How do you get a grip on a protein surface that is partly greasy and partly charged? Nonpolar side chains gain from being covered, but charged ones resist giving up their water unless they are offered a partner. That is the problem posed by our site, a patch of strands and loops on a CBM-cenC domain-containing protein from Planctomycetia.

Here is the target: MILMLAVLMTVANDAPQISNGRFEQSVKTSGLPSSWLFTSLPSKHHLVTYRTKVVGEGDQASNALAIHVAGDHPDESVAYNAHQELKGLAVGKTYRVSAKMTASGLSTAPMIVLECLNANGDKHLGFARSEERRLSGDVTAWERFETDITVPEGTAVVRIRIGIPAKGNAGGTAVIDDVEIAEVK

And here is the starting binder, a nanobody of 125 residues: EVQLVESGGGVVQPGGSLRLSCAASGFTFSDYTMYWYRQAAGIERELIAAIGVFGLTKYVDSVKGRFTISRDNSENTMYLQMNSLRAEDTGLYYCARTYDPFGGLDVDESSIDSWGQGTLVTVSS

Predicted structure:
Amino acid sequence: MILMLAVLMTVANDAPQISNGRFEQSVKTSGLPSSWLFTSLPSKHHLVTYRTKVVGEGDQASNALAIHVAGDHPDESVAYNAHQELKGLAVGKTYRVSAKMTASGLSTAPMIVLECLNANGDKHLGFARSEERRLSGDVTAWERFETDITVPEGTAVVRIRIGIPAKGNAGGTAVIDDVEIAEVK
Amino acid sequence: EVQLVESGGGVVQPGGSLRLSCAASGFTFSDYTMYWYRQAAGIERELIAAIGVFGLTKYVDSVKGRFTISRDNSENTMYLQMNSLRAEDTGLYYCARTYDPFGGLDVDESSIDSWGQGTLVTVSS
């Protein structure tokens, strides 16, 4: 009784949430993680691959998001990300968003971006991004990365983007998992 | 308020050079892909150069090797160095921006959320 009441209070609808942040749920027809949208170039969707990837072994196996940029990608100016609109965030409060990643063949590590937009979605009122990190080699073990945002006055939409930045990414792969959000007290 | 203010236009003979500037204010300049567009009389505005947040650049074929786009995030300013100018380079030059903190270059004009007023370049003998 008491434990169940505490759990219900901690998962109230006004708590910050990222849907399917562990990528365990997939859309049946595509196999892509549910609750996420994915960027690609119009008519050139083959230049990026998004997939649910099984990571770990045995009892530790789980799903992650893999993003791969084609090795023959003709345009180093294009970045790719998964994105969603977040729920349960309040104006004036500070939140930390984090994830873990591996990287192969990337010159710049995967990044998190948070955008705060007005009701019409046509103006940025604030944003945050994880630190730019140049890579001198692959990241073969999980590393966490994060960013904080204080939600500005007038914000109606908060969007997360997580993915591969432009520049040196042809043939590169990011594997992303455990996307989390919490209020910073 | 977002402001993009172009300067550096003028009259120059064929083969000459000009350097355009775009001074930006009212936004986090370093998170935006920046563009130069050109509009000649009676012609639709065209993209000529773009520069992303990590310094990747893109040019239309007609200016490659002659024009160089650059940015200085500490001065909130983008530049266009124009060398070997031709009569066909005559037009009104606009700077523009789109939000792309991942450093991509979106070349679809419909993604542009702000435009400058333009600076006139005239190449004539």

Every structure and outcome I describe is computed, and none has been measured at the bench.

## Design 1: D31L + G103F

We begin with two nonpolar replacements, in the binder's CDR1 and CDR3 loops. The starting nanobody cannot be placed reliably on the target, so I can't say what the old residues touch. The pair is predicted to be unfavorable for binding. The variant's placement is uncertain too, leaving no contacts to explain why.

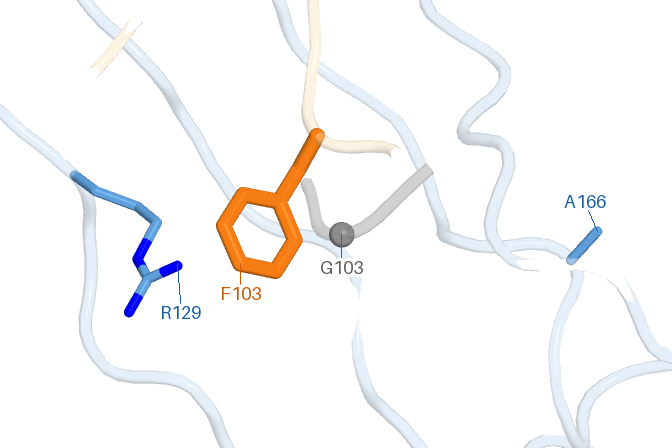
G103F near target R129 and A166, with the old side chain in gray, the new one in orange and target residues in blue. These views use one predicted model apiece and draw its polar contacts as dashes; a bond that most other predictions lack is treated as absent in the text.

## Design 2: Y99H

A CDR3 tyrosine, its partners unknown, becomes the smaller histidine. Here's my read on the prediction: probably a loss in affinity relative to the start. The larger ring may matter, but there is no trustworthy pose to check that against.

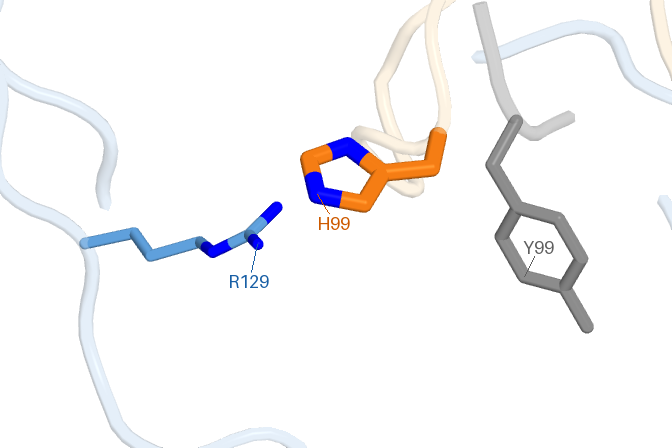
Y99H near target R129, with the old binder laid onto the new pose.

## Design 3: F102E

Still in CDR3, and still without known contacts, we trade a phenyl ring for a carboxylate. Incorporating F102E is expected to reduce affinity. A charge would be costly if this position has to be buried, though that is only an inference from chemistry.

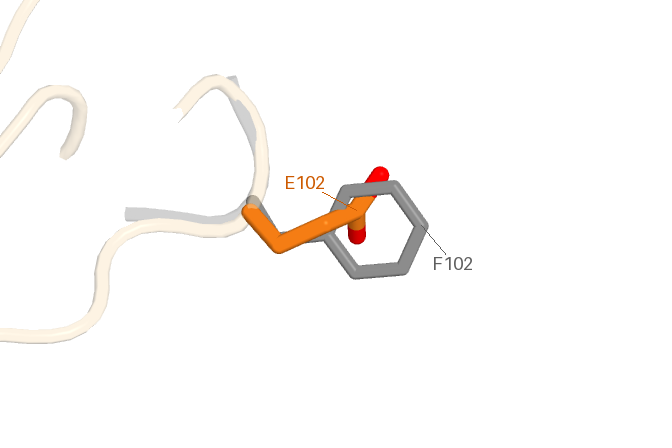
F102E, with the old binder overlaid on the new pose and no target residue close enough to draw.

## Design 4: V53I + G104P

Here a CDR2 valine grows slightly and a flexible CDR3 glycine becomes proline; neither has assignable contacts. If we introduce both, the prediction is looser binding. Proline may restrict the loop awkwardly, but I can't separate the two substitutions.

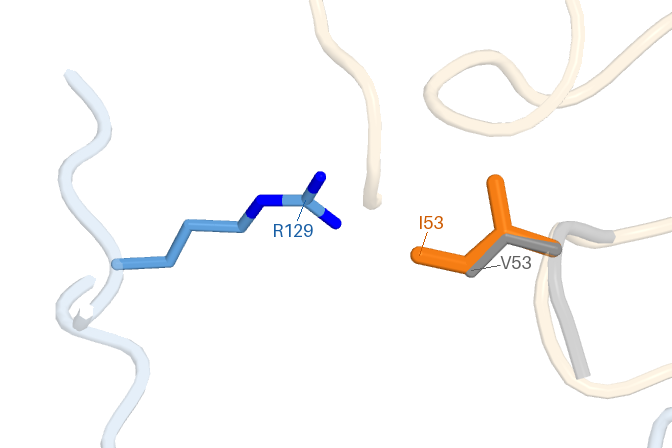
V53I near target R129, with the old binder superposed on the new pose.

## Design 5: L56V + G103Y

On the same unplaced nanobody, we shorten a CDR2 leucine and add a ring in CDR3. Predicted affinity declines from the best design so far. No dependable pose emerges, so the cause stays open.

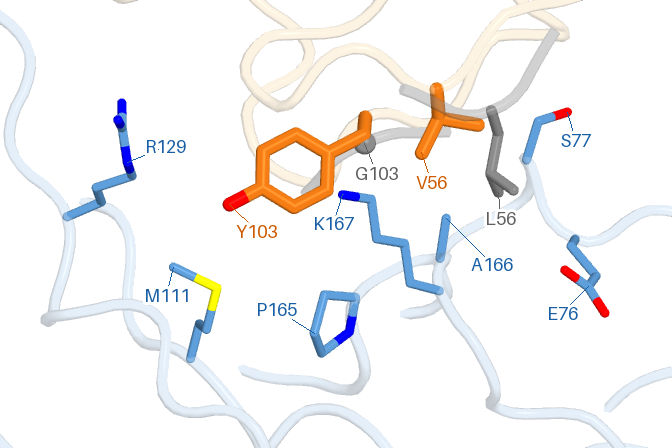
L56V + G103Y among target residues including E76, S77, M111 and A166.

## Design 6: Y32L + Y99Q

Two binder tyrosines with undetermined contacts, in CDR1 and CDR3, give up their rings. In this model, the pair appears to leave the nanobody worse at binding the target. Both replacements of Y99 have now accompanied a decline, which hints at a preference for tyrosine, although Y32L could be responsible here.

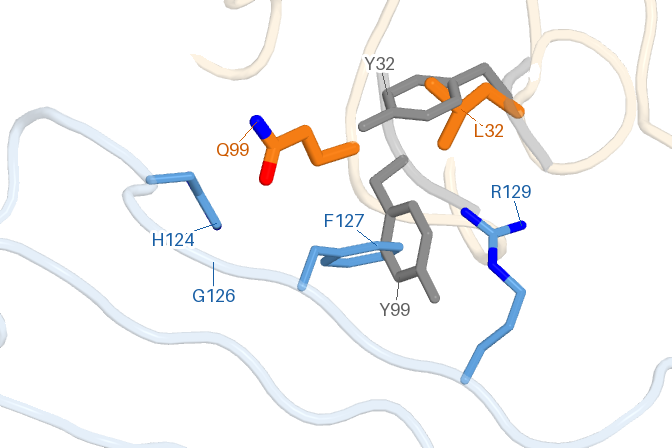
Y32L + Y99Q near target H124, G126, F127 and R129, with the old binder laid onto the new pose.

## Design 7: S30A + F54D

Next, CDR1 loses a hydroxyl and CDR2 exchanges a ring for an acid, again with no known partners. This combination is computed to be unfavorable for binding. The structure is too uncertain to tell us why.

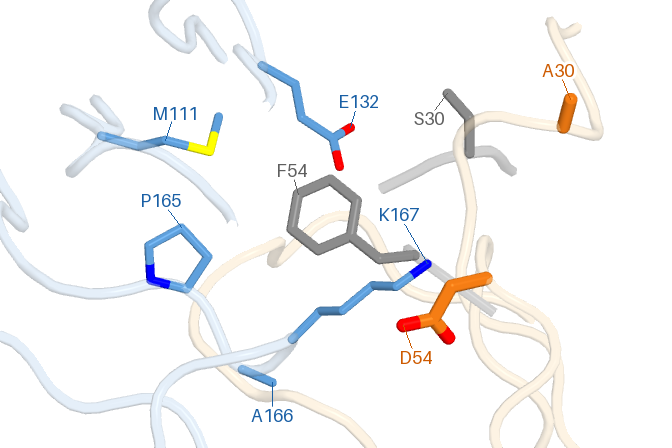
S30A + F54D with target M111, E132, P165, A166 and K167.

## Design 8: P101D + G103M

Both substitutions fall in CDR3, whose contacts remain unresolved: proline becomes an acid, and glycine becomes methionine. My read on the calculation is a probable loss in affinity. Every larger residue tried at binder position 103 has come in a losing design, but always with a second substitution.

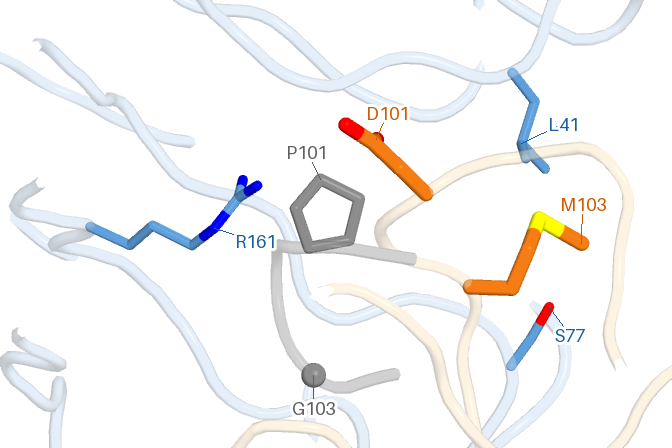
P101D + G103M near target L41, S77 and R161, with the old binder overlaid on the new pose.

## Design 9: S30R + G104S

We put arginine in CDR1 and serine in CDR3, replacing residues we cannot locate on the target. Incorporating them is expected to leave affinity about where it was. The pose remains unsettled, and we keep the starting sequence.

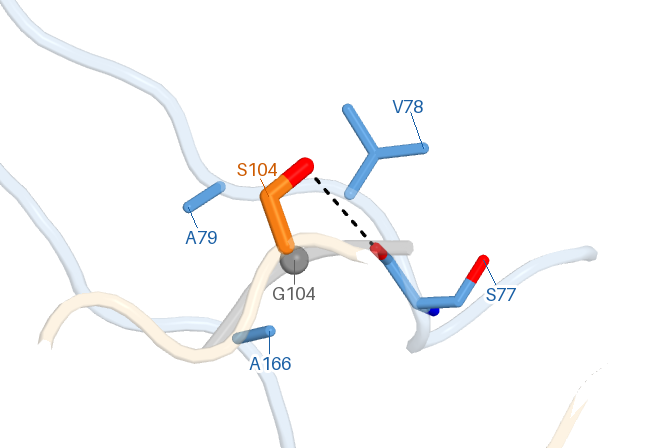
G104S beside target S77, V78, A79 and A166.

## Design 10: F29S

A CDR1 phenylalanine with no assignable partner becomes a small, polar serine. If we introduce F29S, what we see in the model is tighter binding, and this becomes the best design so far.

We now have a pose we can interpret, yet S29 makes no consistent contact with the target. Position 29 usually tucks inward and helps shape CDR1, so I suspect an indirect effect on how the loop sits.

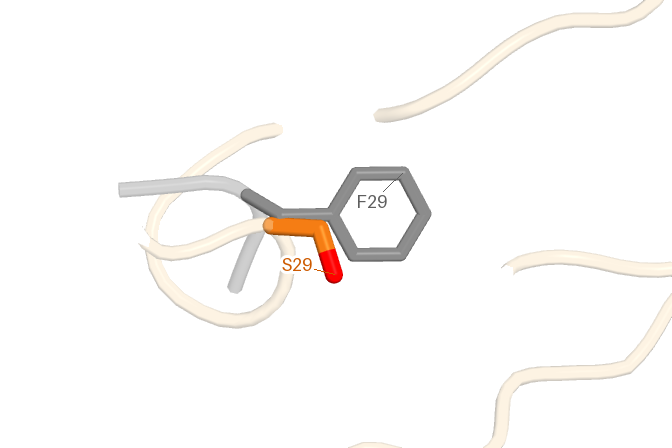
F29S, with no target residue near enough to be drawn.

## Design 11: Y32W + G104D

With F29S in place, Y32 in CDR1 rests against target F127, while G104 in CDR3 only grazes target S77 and A166. We replace them with tryptophan and aspartate. Predicted affinity improves on the best design so far, and both substitutions are carried forward.

W32 reaches target H124 as well as F127, plausibly because indole offers a broader aromatic face. D104 lies against target V78 and A79 and hydrogen bonds to the backbone of A79, which may anchor CDR3. Either or both could account for the gain.

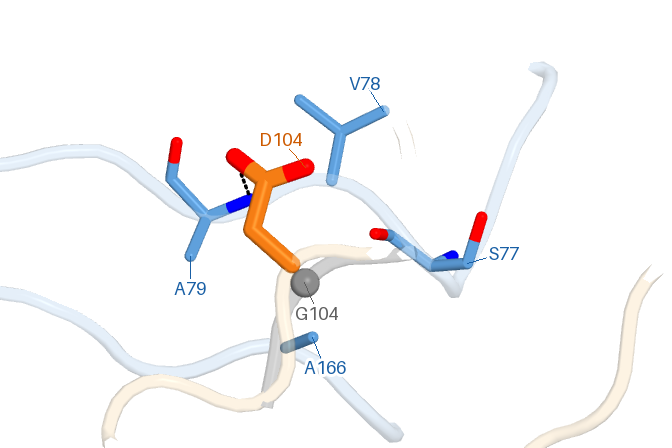
G104D beside target S77, V78, A79 and A166.

## Design 12: L56W

L56 in CDR2 sits against the target loop residues E76, S77 and K167, and we enlarge it to tryptophan. In this model, L56W appears to leave the nanobody far worse at binding, so leucine stays.

The variant no longer has a reliable pose. Perhaps the indole is too bulky for that spot. The smaller valine also came in a losing design, though with G103Y, so leucine may be about the size that fits.

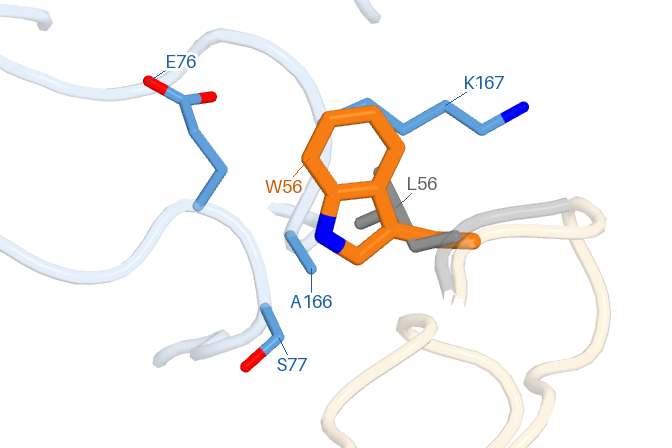
L56W with target E76, S77, A166 and K167.

## Design 13: S29F + W32Y

Now we restore the original CDR1 while keeping D104. Going in, S29 has no lasting target contact, and W32 leans on target H124 and F127. The reversal is predicted to be unfavorable for binding and is not kept.

F29 finds no steady partner, and Y32 merely brushes F127. Elsewhere, binder Y99 loses its packing against target E115 and H124, and binder D104 loses its hydrogen bond to target A79. I infer that CDR1 influences how CDR3 settles onto the target.

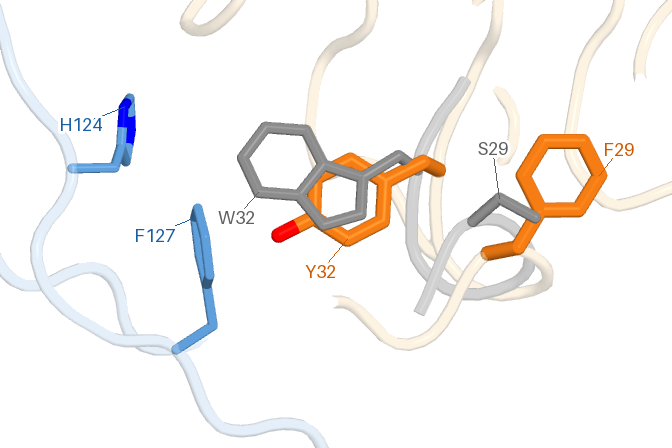
S29F + W32Y with target H124 and F127.

## Design 14: M34D + F54Y

M34 in CDR1 has no consistent target contact. F54 in CDR2 lies against target E132 and P165, and its backbone hydrogen bonds to target K167. My read on the prediction for M34D + F54Y is a probable gain in affinity, and we carry both forward.

D34 doesn't engage the target either, while Y54 rests on P165 and K167 without that hydrogen bond. Binder F27 now settles against target H124, L125 and F127, although binder L56 lets go of target K167 and binder Y99 of target E115. The added CDR1 packing may outweigh those losses, but I can't assign it to either substitution.

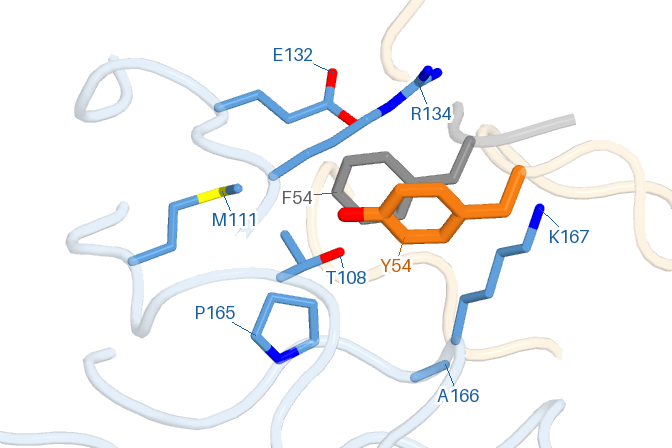
F54Y among target residues including E132, P165 and K167.

## Design 15: F27D + F102H

F27 in CDR1 covers the target from H124 through F127. F102 in CDR3 nestles among target A79, N81, M111, V113 and R161 through P165, with a backbone-to-backbone hydrogen bond to A166. Incorporating these two polar replacements is expected to reduce affinity sharply, and both phenylalanines stay.

The model can no longer place the binder with confidence. Aspartate and histidine probably pay more to shed water against these largely nonpolar surfaces. That agrees with the F102E result, though here the damage can't be apportioned.

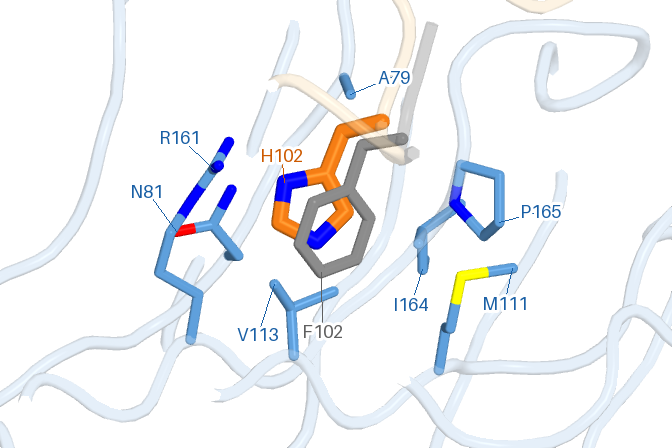
F102H among target residues including M111, V113, R161 and P165, with the variant laid onto the earlier design's pose.

## Design 16: D31Q + Y54Q

D31 in CDR1 forms a salt bridge with target R129, and Y54 in CDR2 contacts target P165 and K167. If we introduce glutamine at both, the prediction is much looser binding, so neither is kept.

Q31 still touches R129, but without the salt bridge. Q54 stays against K167 and hydrogen bonds to target T108 and the backbone of A166 and K167, but leaves P165. Binder L56 gains contact with target A166 and K167, while binder F27 comes away from target H124, L125 and F127. The new hydrogen bonds apparently don't repay the lost charge pairing and aromatic packing, perhaps because they only replace bonds to water.

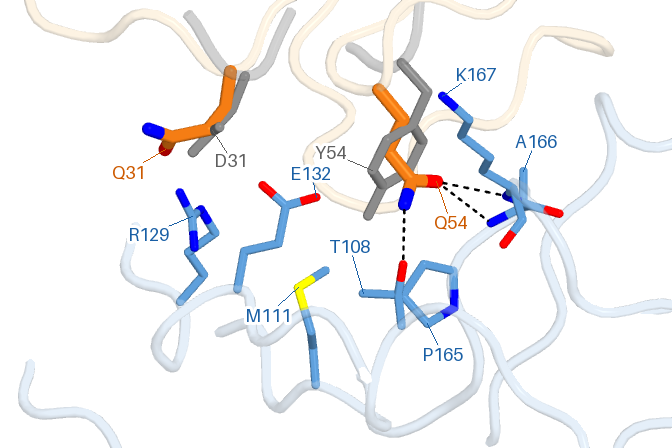
D31Q + Y54Q among target residues including T108, R129, P165 and K167.

## Design 17: G103Y + L105M

In CDR3, G103 lightly touches target S77 and A166, while L105 lies against S77 and shares a backbone hydrogen bond with it. With tyrosine and methionine there, predicted affinity declines steeply from the best design so far, and the pair is dropped.

No reliable pose remains. My guess is that a large side chain at 103 crowds the loop or disfavors a turn that glycine allows, though L105M may contribute.

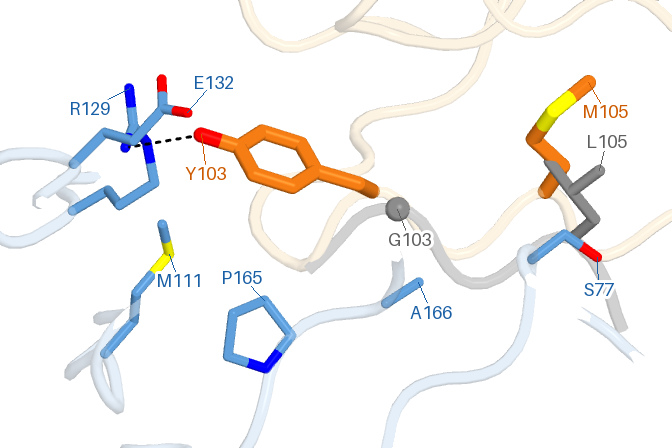
G103Y + L105M among target residues including S77, M111, P165 and A166.

## What this target wants

The best design overall is design 14, carrying F29S + Y32W + M34D + F54Y + G104D. It is predicted to bind far better than the start, with moderate confidence in the modelled interface.

Here is its sequence: EVQLVESGGGVVQPGGSLRLSCAASGFTSSDWTDYWYRQAAGIERELIAAIGVYGLTKYVDSVKGRFTISRDNSENTMYLQMNSLRAEDTGLYYCARTYDPFGDLDVDESSIDSWGQGTLVTVSS

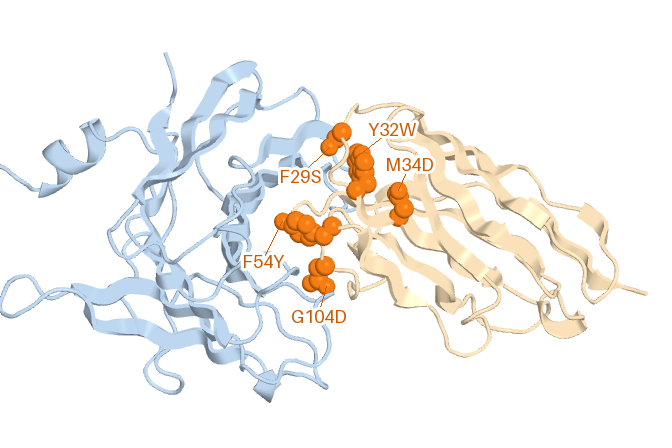
The whole final complex, with the target in pale blue, the binder in pale orange and side chains that differ from the start as orange spheres.

The predictions favor a nonpolar center supplied by CDR3: phenylalanine at 102 among target M111, V113 and P165, with binder P101 and Y99 alongside. They favor aromatic rings on the flanks too, with binder F27 and W32 against target F127 and binder Y54 against P165 and K167. Leucine suits position 56, and serine suits 29, where it touches F127 in the final model.

Around that center, the favored design meets positive charges with acids: binder D31 pairs with target R129, D100 with R161, and D106 with K44, although D106 also sits near the like-charged target D75. Binder D104, L105 and D113 hydrogen bond to target A79, S77 and H124, respectively. Positions 100, 106 and 113 were never varied, so their roles rest on the structure alone. I would also treat D34 cautiously, since that position normally points into a nanobody's core.

The predictions argue against a charge at 102, histidine at 99 and tryptophan at 56. Less directly, from paired substitutions, they argue against bulk at 103, losing the acid at 31, and trading the rings at 27 and 54 for polar side chains.